Biochemist: The target is a DUF4355 domain-containing protein from Lactobacillaceae: MILKRELKQKEQEWLEKGEKRASMNASEKAQADLEEQRQALKEQQDRLQEKLDEADRKDALAATKTVLTDKHIPAEFAEFISDVKEDVRNNNLDKFTNLVDCKFNPNFWTNLSA

The starting design is an 82-residue minibinder: SLSREEQVAIALRLLQQEINEVREFGDDLEELFFSIPDKKMKNESKEAIEASKRRAVKLIDAFVAMVIEQQREGAEAYIAKL

Here is the predicted structure of the unmutated complex.
């Protein structure tokens, strides 16, 4: 009778130890899976941000080219003027176009005739 | 009144003055564009910055040459009407 109780107690201890190890392994796997998912999400967010940054650069360049073309200035200048920050882009455009307006007079000879 | 020869001499002097101002404009553009790459490209290699500056100079020289040619054409049309 005492021997049977000891065997049942040892069996119970073995089951609890197995459940504890399984629980610890499941918790460790869940933590690793969550970290892997977090890293994958971060990489996806980084790729999306790169695409958004590229789109912003292209939009800024196109806006700069439009202003230059409207003023009959070679659009190739846009790469040196363009900026994703609208304030910086507009300041560069103002500096450049003011130089053109002050120094280049395309109507000089026509106005001289008038 | 001025003779046609005198009017042509004045127009050629005005043309040279306009050409000189276009060249000064080219120098002002070089100064402007050399300051922009240093700020915009601070994380780029020295070679990339210098390549950008060479492209800017080449583009400025082509634009200045085009504007000078437009001034010559304008002066020719004006002189033809004298």

How does it sit on the target?

Structural biologist: It lays two helices against a largely helical, hydrophobic surface. On helix 1, Leu14, Leu15 and Glu18 meet target Phe108 and Trp109, while Phe25, Leu29, Leu32 and Phe33 cover a stretch including target Phe77, Phe96 and Leu99. Helix 2 runs from Arg55, paired with target Glu79, to Tyr78, beside target Trp109. These structures and all the outcomes are computed predictions, with nothing measured at the bench.

Biochemist: What does L15P do?

Structural biologist: Its predicted effect is negative. Proline still touches target Trp109, as leucine does, and binder Ala11 joins it. But Glu18 leaves target Phe108, and Lys40 and Gln71 lose backbone hydrogen bonds with target Glu79 and Trp109, respectively. Proline lacks the amide hydrogen a helix needs, so it probably distorts helix 1.

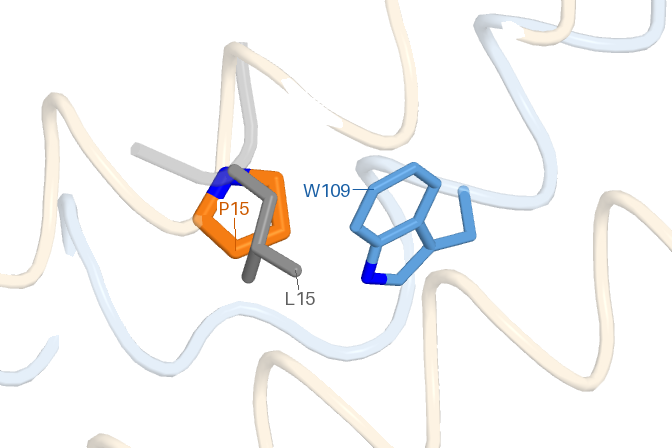
L15P beside target Trp109, with the old binder overlaid on the new pose, the old side chain gray, the new one orange and the target blue. Only one of the repeated predictions is pictured each time, with dashes for its possible hydrogen bonds; some don't hold up in repeat predictions, and the text doesn't count them.

Biochemist: And A11S/Y78V?

Structural biologist: The predicted effect is neutral. Position 11 only grazes target Trp109 either way. Valine at 78 keeps that tryptophan but loses tyrosine's reach to target Leu112 and Ser113. Binder Leu14 picks up target Trp109 and Leu112, which may compensate.

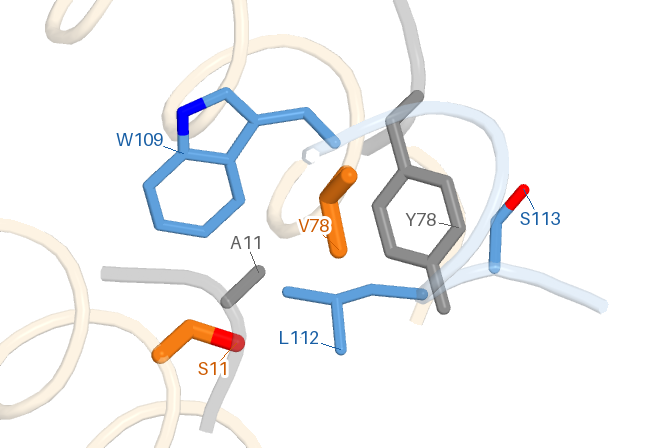
A11S/Y78V with target Trp109, Leu112 and Ser113.

Biochemist: How does L59A/Q70M fare?

Structural biologist: This design also comes out neutral. On helix 2, the short alanine keeps target Phe77 but gives up target Glu76 and Phe80, while methionine reaches target Phe104 where glutamine has no steady partner. Binder Ile36 and Pro37 gain target Phe80, and Leu32 loses target Lys95. The hydrophobic gains and losses may cancel.

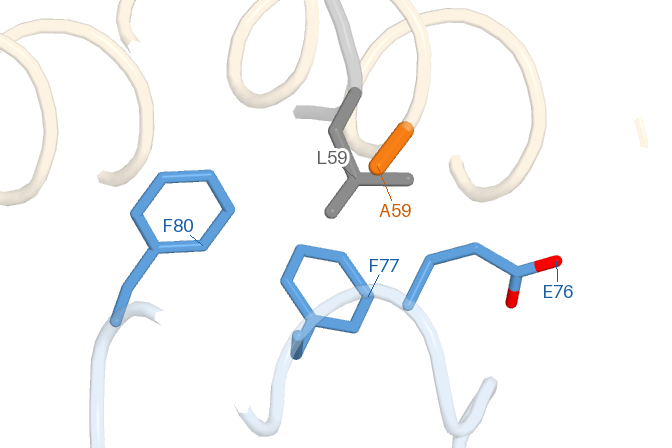
L59A with target Glu76, Phe77 and Phe80.

Biochemist: What about F25L?

Structural biologist: The predicted effect is strongly positive, and this design becomes the parent sequence, on which further changes are made. From helix 1, leucine touches target Leu99, Val100 and Lys103, just as phenylalanine does. Elsewhere, Leu29 gains target Leu99 and Arg55 gains target Phe80. My inference is that a smaller, still hydrophobic side chain fits this aliphatic patch better and lets neighbouring residues settle.

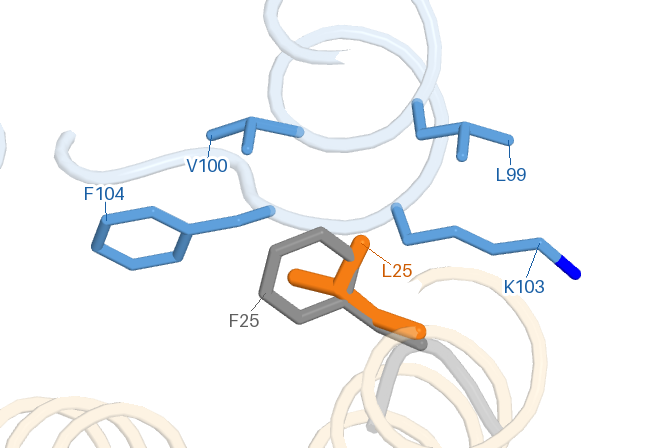
F25L among target Leu99, Val100, Lys103 and Phe104.

Biochemist: What happens with L14Q/A56S?

Structural biologist: Against the new parent sequence, the predicted effect is neutral. Glutamine keeps leucine's contact with target Phe108 and adds target Trp109. Serine, like alanine, lies against target Phe80. Both sites seem to accept a polar residue of similar size.

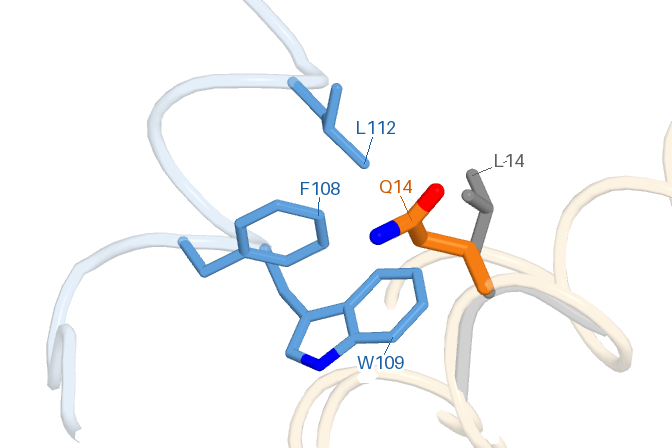
L14Q near target Phe108, Trp109 and Leu112.

Biochemist: And S52M, on helix 2?

Structural biologist: It makes no appreciable predicted difference. Serine only brushes target Phe80, whereas methionine rests against the ring. Binder Arg55 loses its contact with that ring, so one contact may simply replace another.

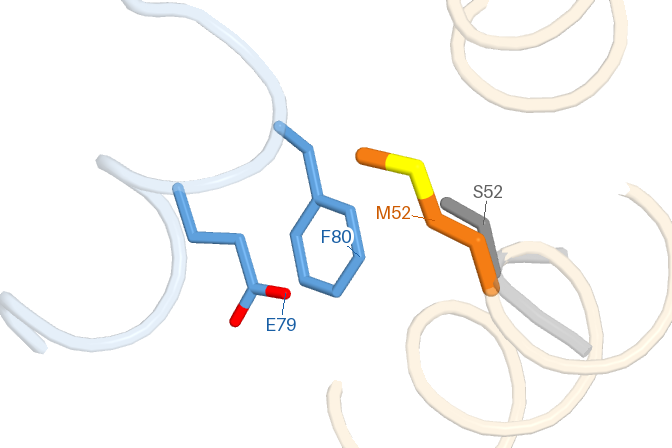
S52M beside target Glu79 and Phe80.

Biochemist: What does E21D do?

Structural biologist: Its predicted effect is neutral. Glu21, on helix 1, forms a salt bridge with target Lys103. The shorter aspartate touches the lysine without bridging, which suggests this charge pair contributes little.

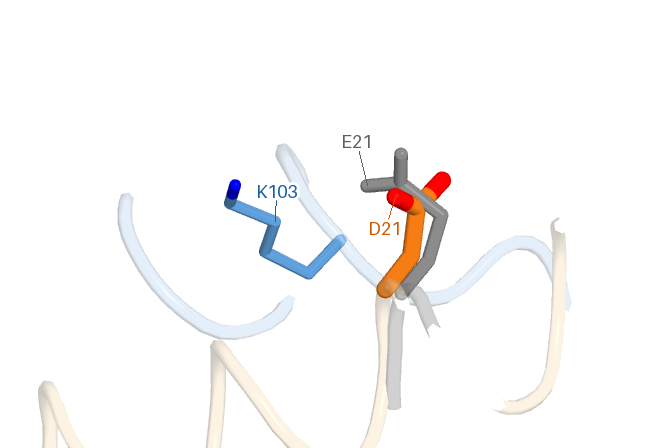
E21D next to target Lys103.

Biochemist: How about L15F/K40R?

Structural biologist: The design is predicted to be level with the parent sequence. Phenylalanine takes over leucine's hydrophobic contact with target Trp109. Lys40 hydrogen-bonds to the target backbone at Glu79 and Ser82; arginine does so at Glu79 and Phe80, and also leans on that phenylalanine as binder Arg55 leaves it. Each replacement seems to do much the same job.

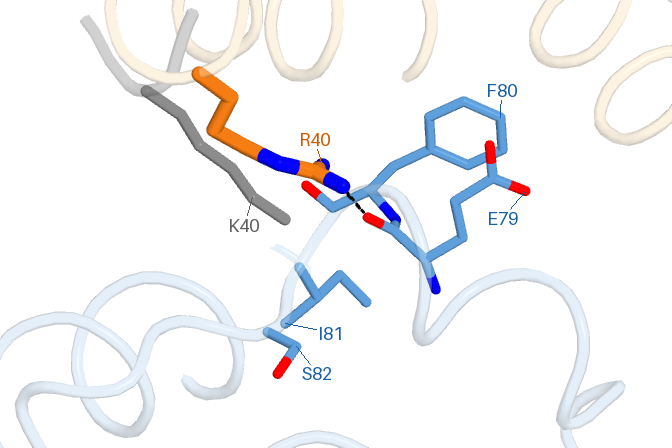
K40R with target Glu79, Phe80, Ile81 and Ser82.

Biochemist: And S52V?

Structural biologist: Here too the predicted effect is neutral. Valine meets target Phe80 more fully than serine does, while Lys40 loses its hydrogen bond to the backbone of target Glu79. As with methionine, extra hydrophobic bulk brings no evident net gain.

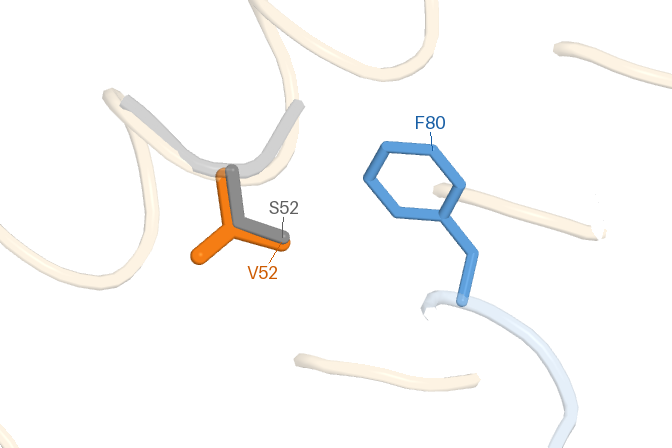
S52V beside target Phe80.

Biochemist: What comes of L29F/R55Y?

Structural biologist: The pair has a negative predicted effect. Leu29 touches target Phe96 and Leu99, and phenylalanine extends that to target Ile73, Phe77 and Val100. Binder Ile36 and Phe63 also gain contacts. However, tyrosine at 55, though still against target Phe80, cannot keep the salt bridge to target Glu79, and Gln71 loses its hydrogen bond to the backbone of target Asn105. Crowding or the lost charge could be responsible; this design cannot separate them.

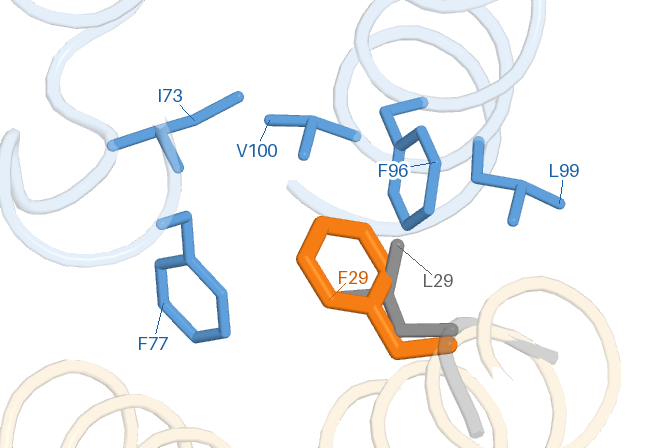
L29F among target Ile73, Phe77, Phe96, Leu99 and Val100.

Biochemist: What about R55K?

Structural biologist: That change is predicted to be neutral. Like arginine, lysine forms a salt bridge with target Glu79 and lies along target Phe80. Either long, positively charged side chain appears to serve.

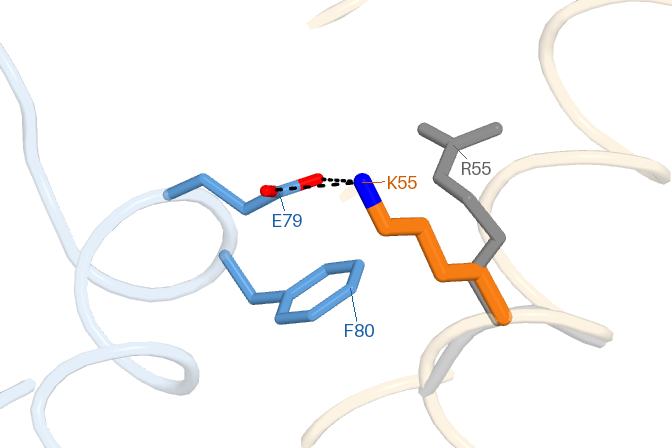
R55K with target Glu79 and Phe80.

Biochemist: And L14P?

Structural biologist: The predicted effect is negative. Proline keeps target Phe108 and adds target Trp109, while Arg55 loses target Phe80. Those contacts hardly explain it, since glutamine touches the same aromatic pair in a neutral design. Strain in helix 1 is the likelier cause.

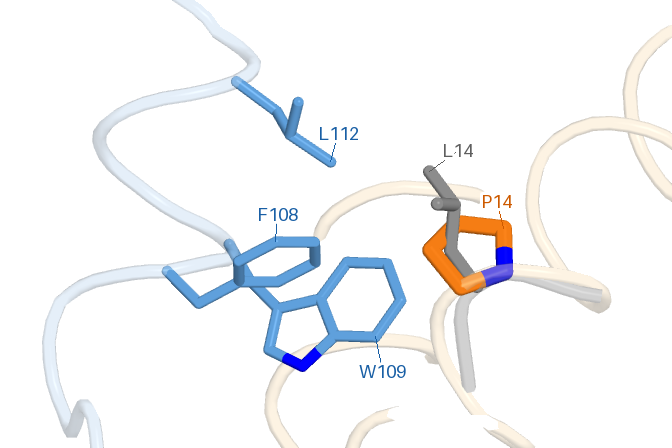
L14P near target Phe108, Trp109 and Leu112.

Biochemist: How does L25S fare?

Structural biologist: It has a negative predicted effect, so Leu25 stays. Serine keeps target Lys103 but loses target Leu99 and Val100. It now touches target Phe104, as do binder Val22, Leu29 and Phe63, and Glu24 loses its salt bridge to target Lys103. Serine is probably too small and polar for a patch where phenylalanine seems too bulky.

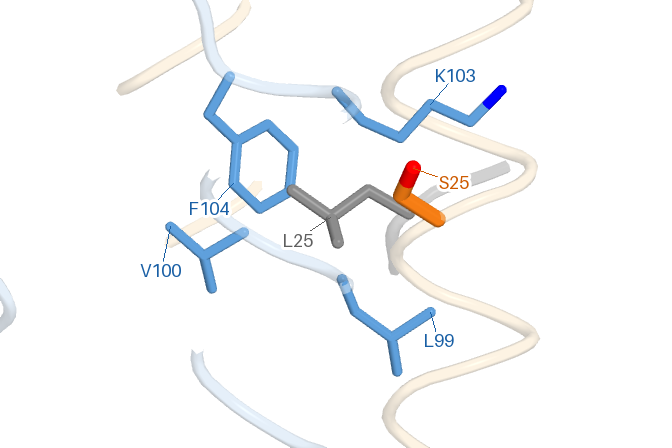
L25S with target Leu99, Val100, Lys103 and Phe104.

Biochemist: What does S52G/R55K do?

Structural biologist: The prediction is essentially unchanged. Glycine, like serine, scarcely reaches target Phe80, and lysine again preserves the salt bridge to target Glu79. Lys40 loses its bond to that glutamate's backbone, while Gln71 gains target Phe104. Position 52 seems to ask little of its side chain.

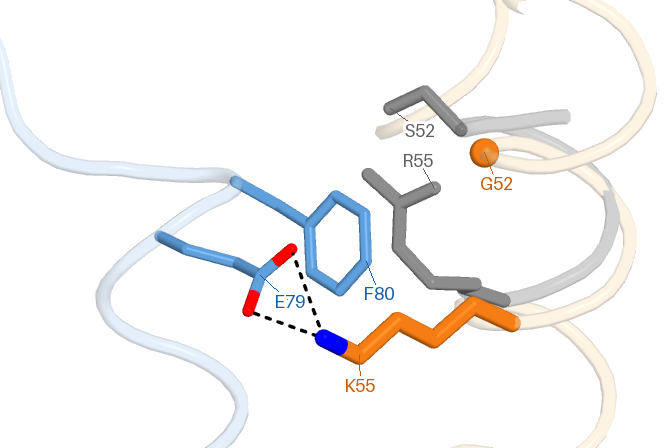
S52G/R55K beside target Glu79 and Phe80.

Biochemist: And E21K/F33L?

Structural biologist: The predicted effect is positive, and both changes join the parent sequence. Lysine at 21 still touches target Lys103 but gives up glutamate's salt bridge. Further along helix 1, leucine at 33 keeps target Phe77, Phe80 and Phe96 and loses target Ile81. Gln71 gains target Phe104, and Leu59 loses target Phe80. Leucine may fit among the aromatic rings more easily, but neither change appears alone, so neither can take the credit.

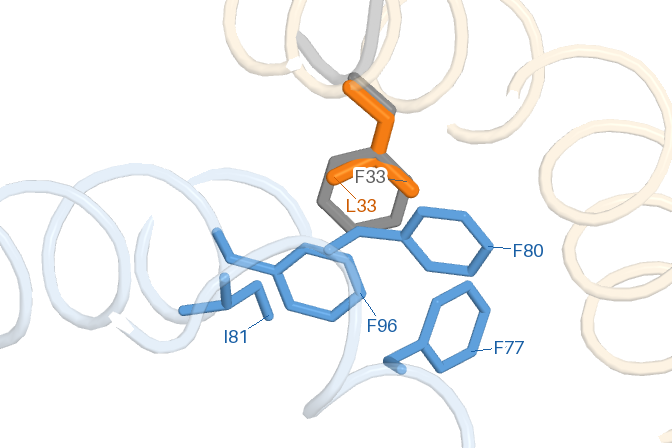
F33L among target Phe77, Phe80, Ile81 and Phe96.

Biochemist: What about E18Q/A48E?

Structural biologist: With a neutral predicted effect, the pair is not carried forward. Glutamine lies against target Phe108 as glutamate does, so that contact probably needs no charge. Position 48, on helix 2, has no steady target partner either way.

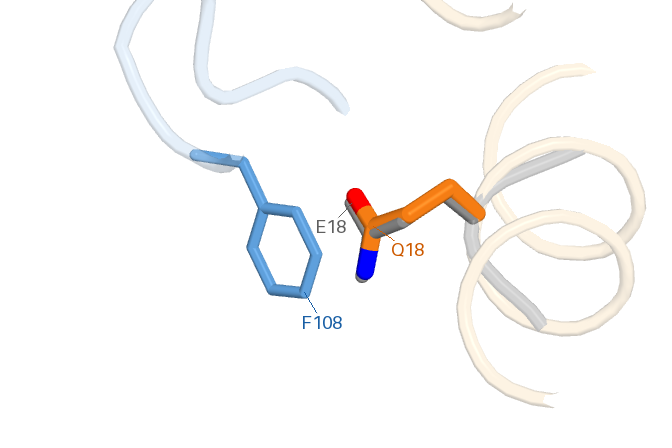
E18Q next to target Phe108.

Biochemist: Which design is best overall?

Structural biologist: The one carrying E21K/F25L/F33L, which is predicted to be far better than the start and has a confidently modelled interface: SLSREEQVAIALRLLQQEINKVRELGDDLEELLFSIPDKKMKNESKEAIEASKRRAVKLIDAFVAMVIEQQREGAEAYIAKL

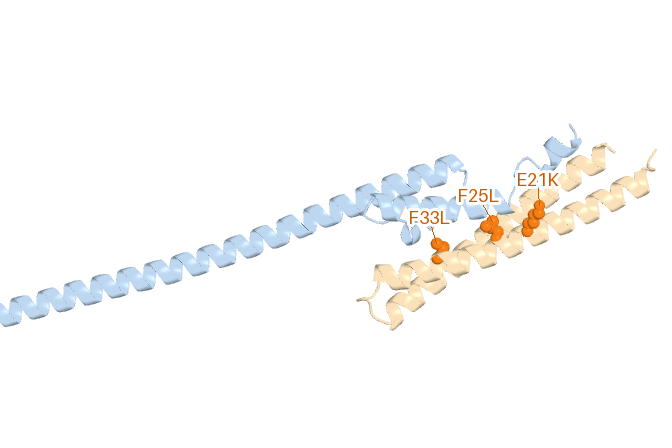
The whole final complex, with the target pale blue, the binder pale orange and the E21K/F25L/F33L side chains as orange spheres.

Biochemist: So what does this target want from a binder?

Structural biologist: The predictions favor medium-sized hydrophobic side chains at the centre of the interface. The clearest case is Leu25, against target Leu99 and Val100. Leu29, Leu32 and Leu33 continue that surface over target Phe96, while Leu59, Ile60 and Phe63 cover target Phe77.

Around this core, the favored design has Leu14, Leu15, Gln71 and Tyr78 at target Phe108 and Trp109, a hydrogen-bond donor at binder position 40 facing the target backbone, and a positive charge at 55 facing target Glu79. Lysine or arginine serves at both. Binder positions 18, 48, 52 and 78 tolerate the replacements seen here, and the salt bridge from 21 appears dispensable.

The predictions disfavor proline at 14 or 15, phenylalanine or serine in place of Leu25, and the combination L29F/R55Y. They favor intact helices and well-fitted side chains over simply touching more of the target.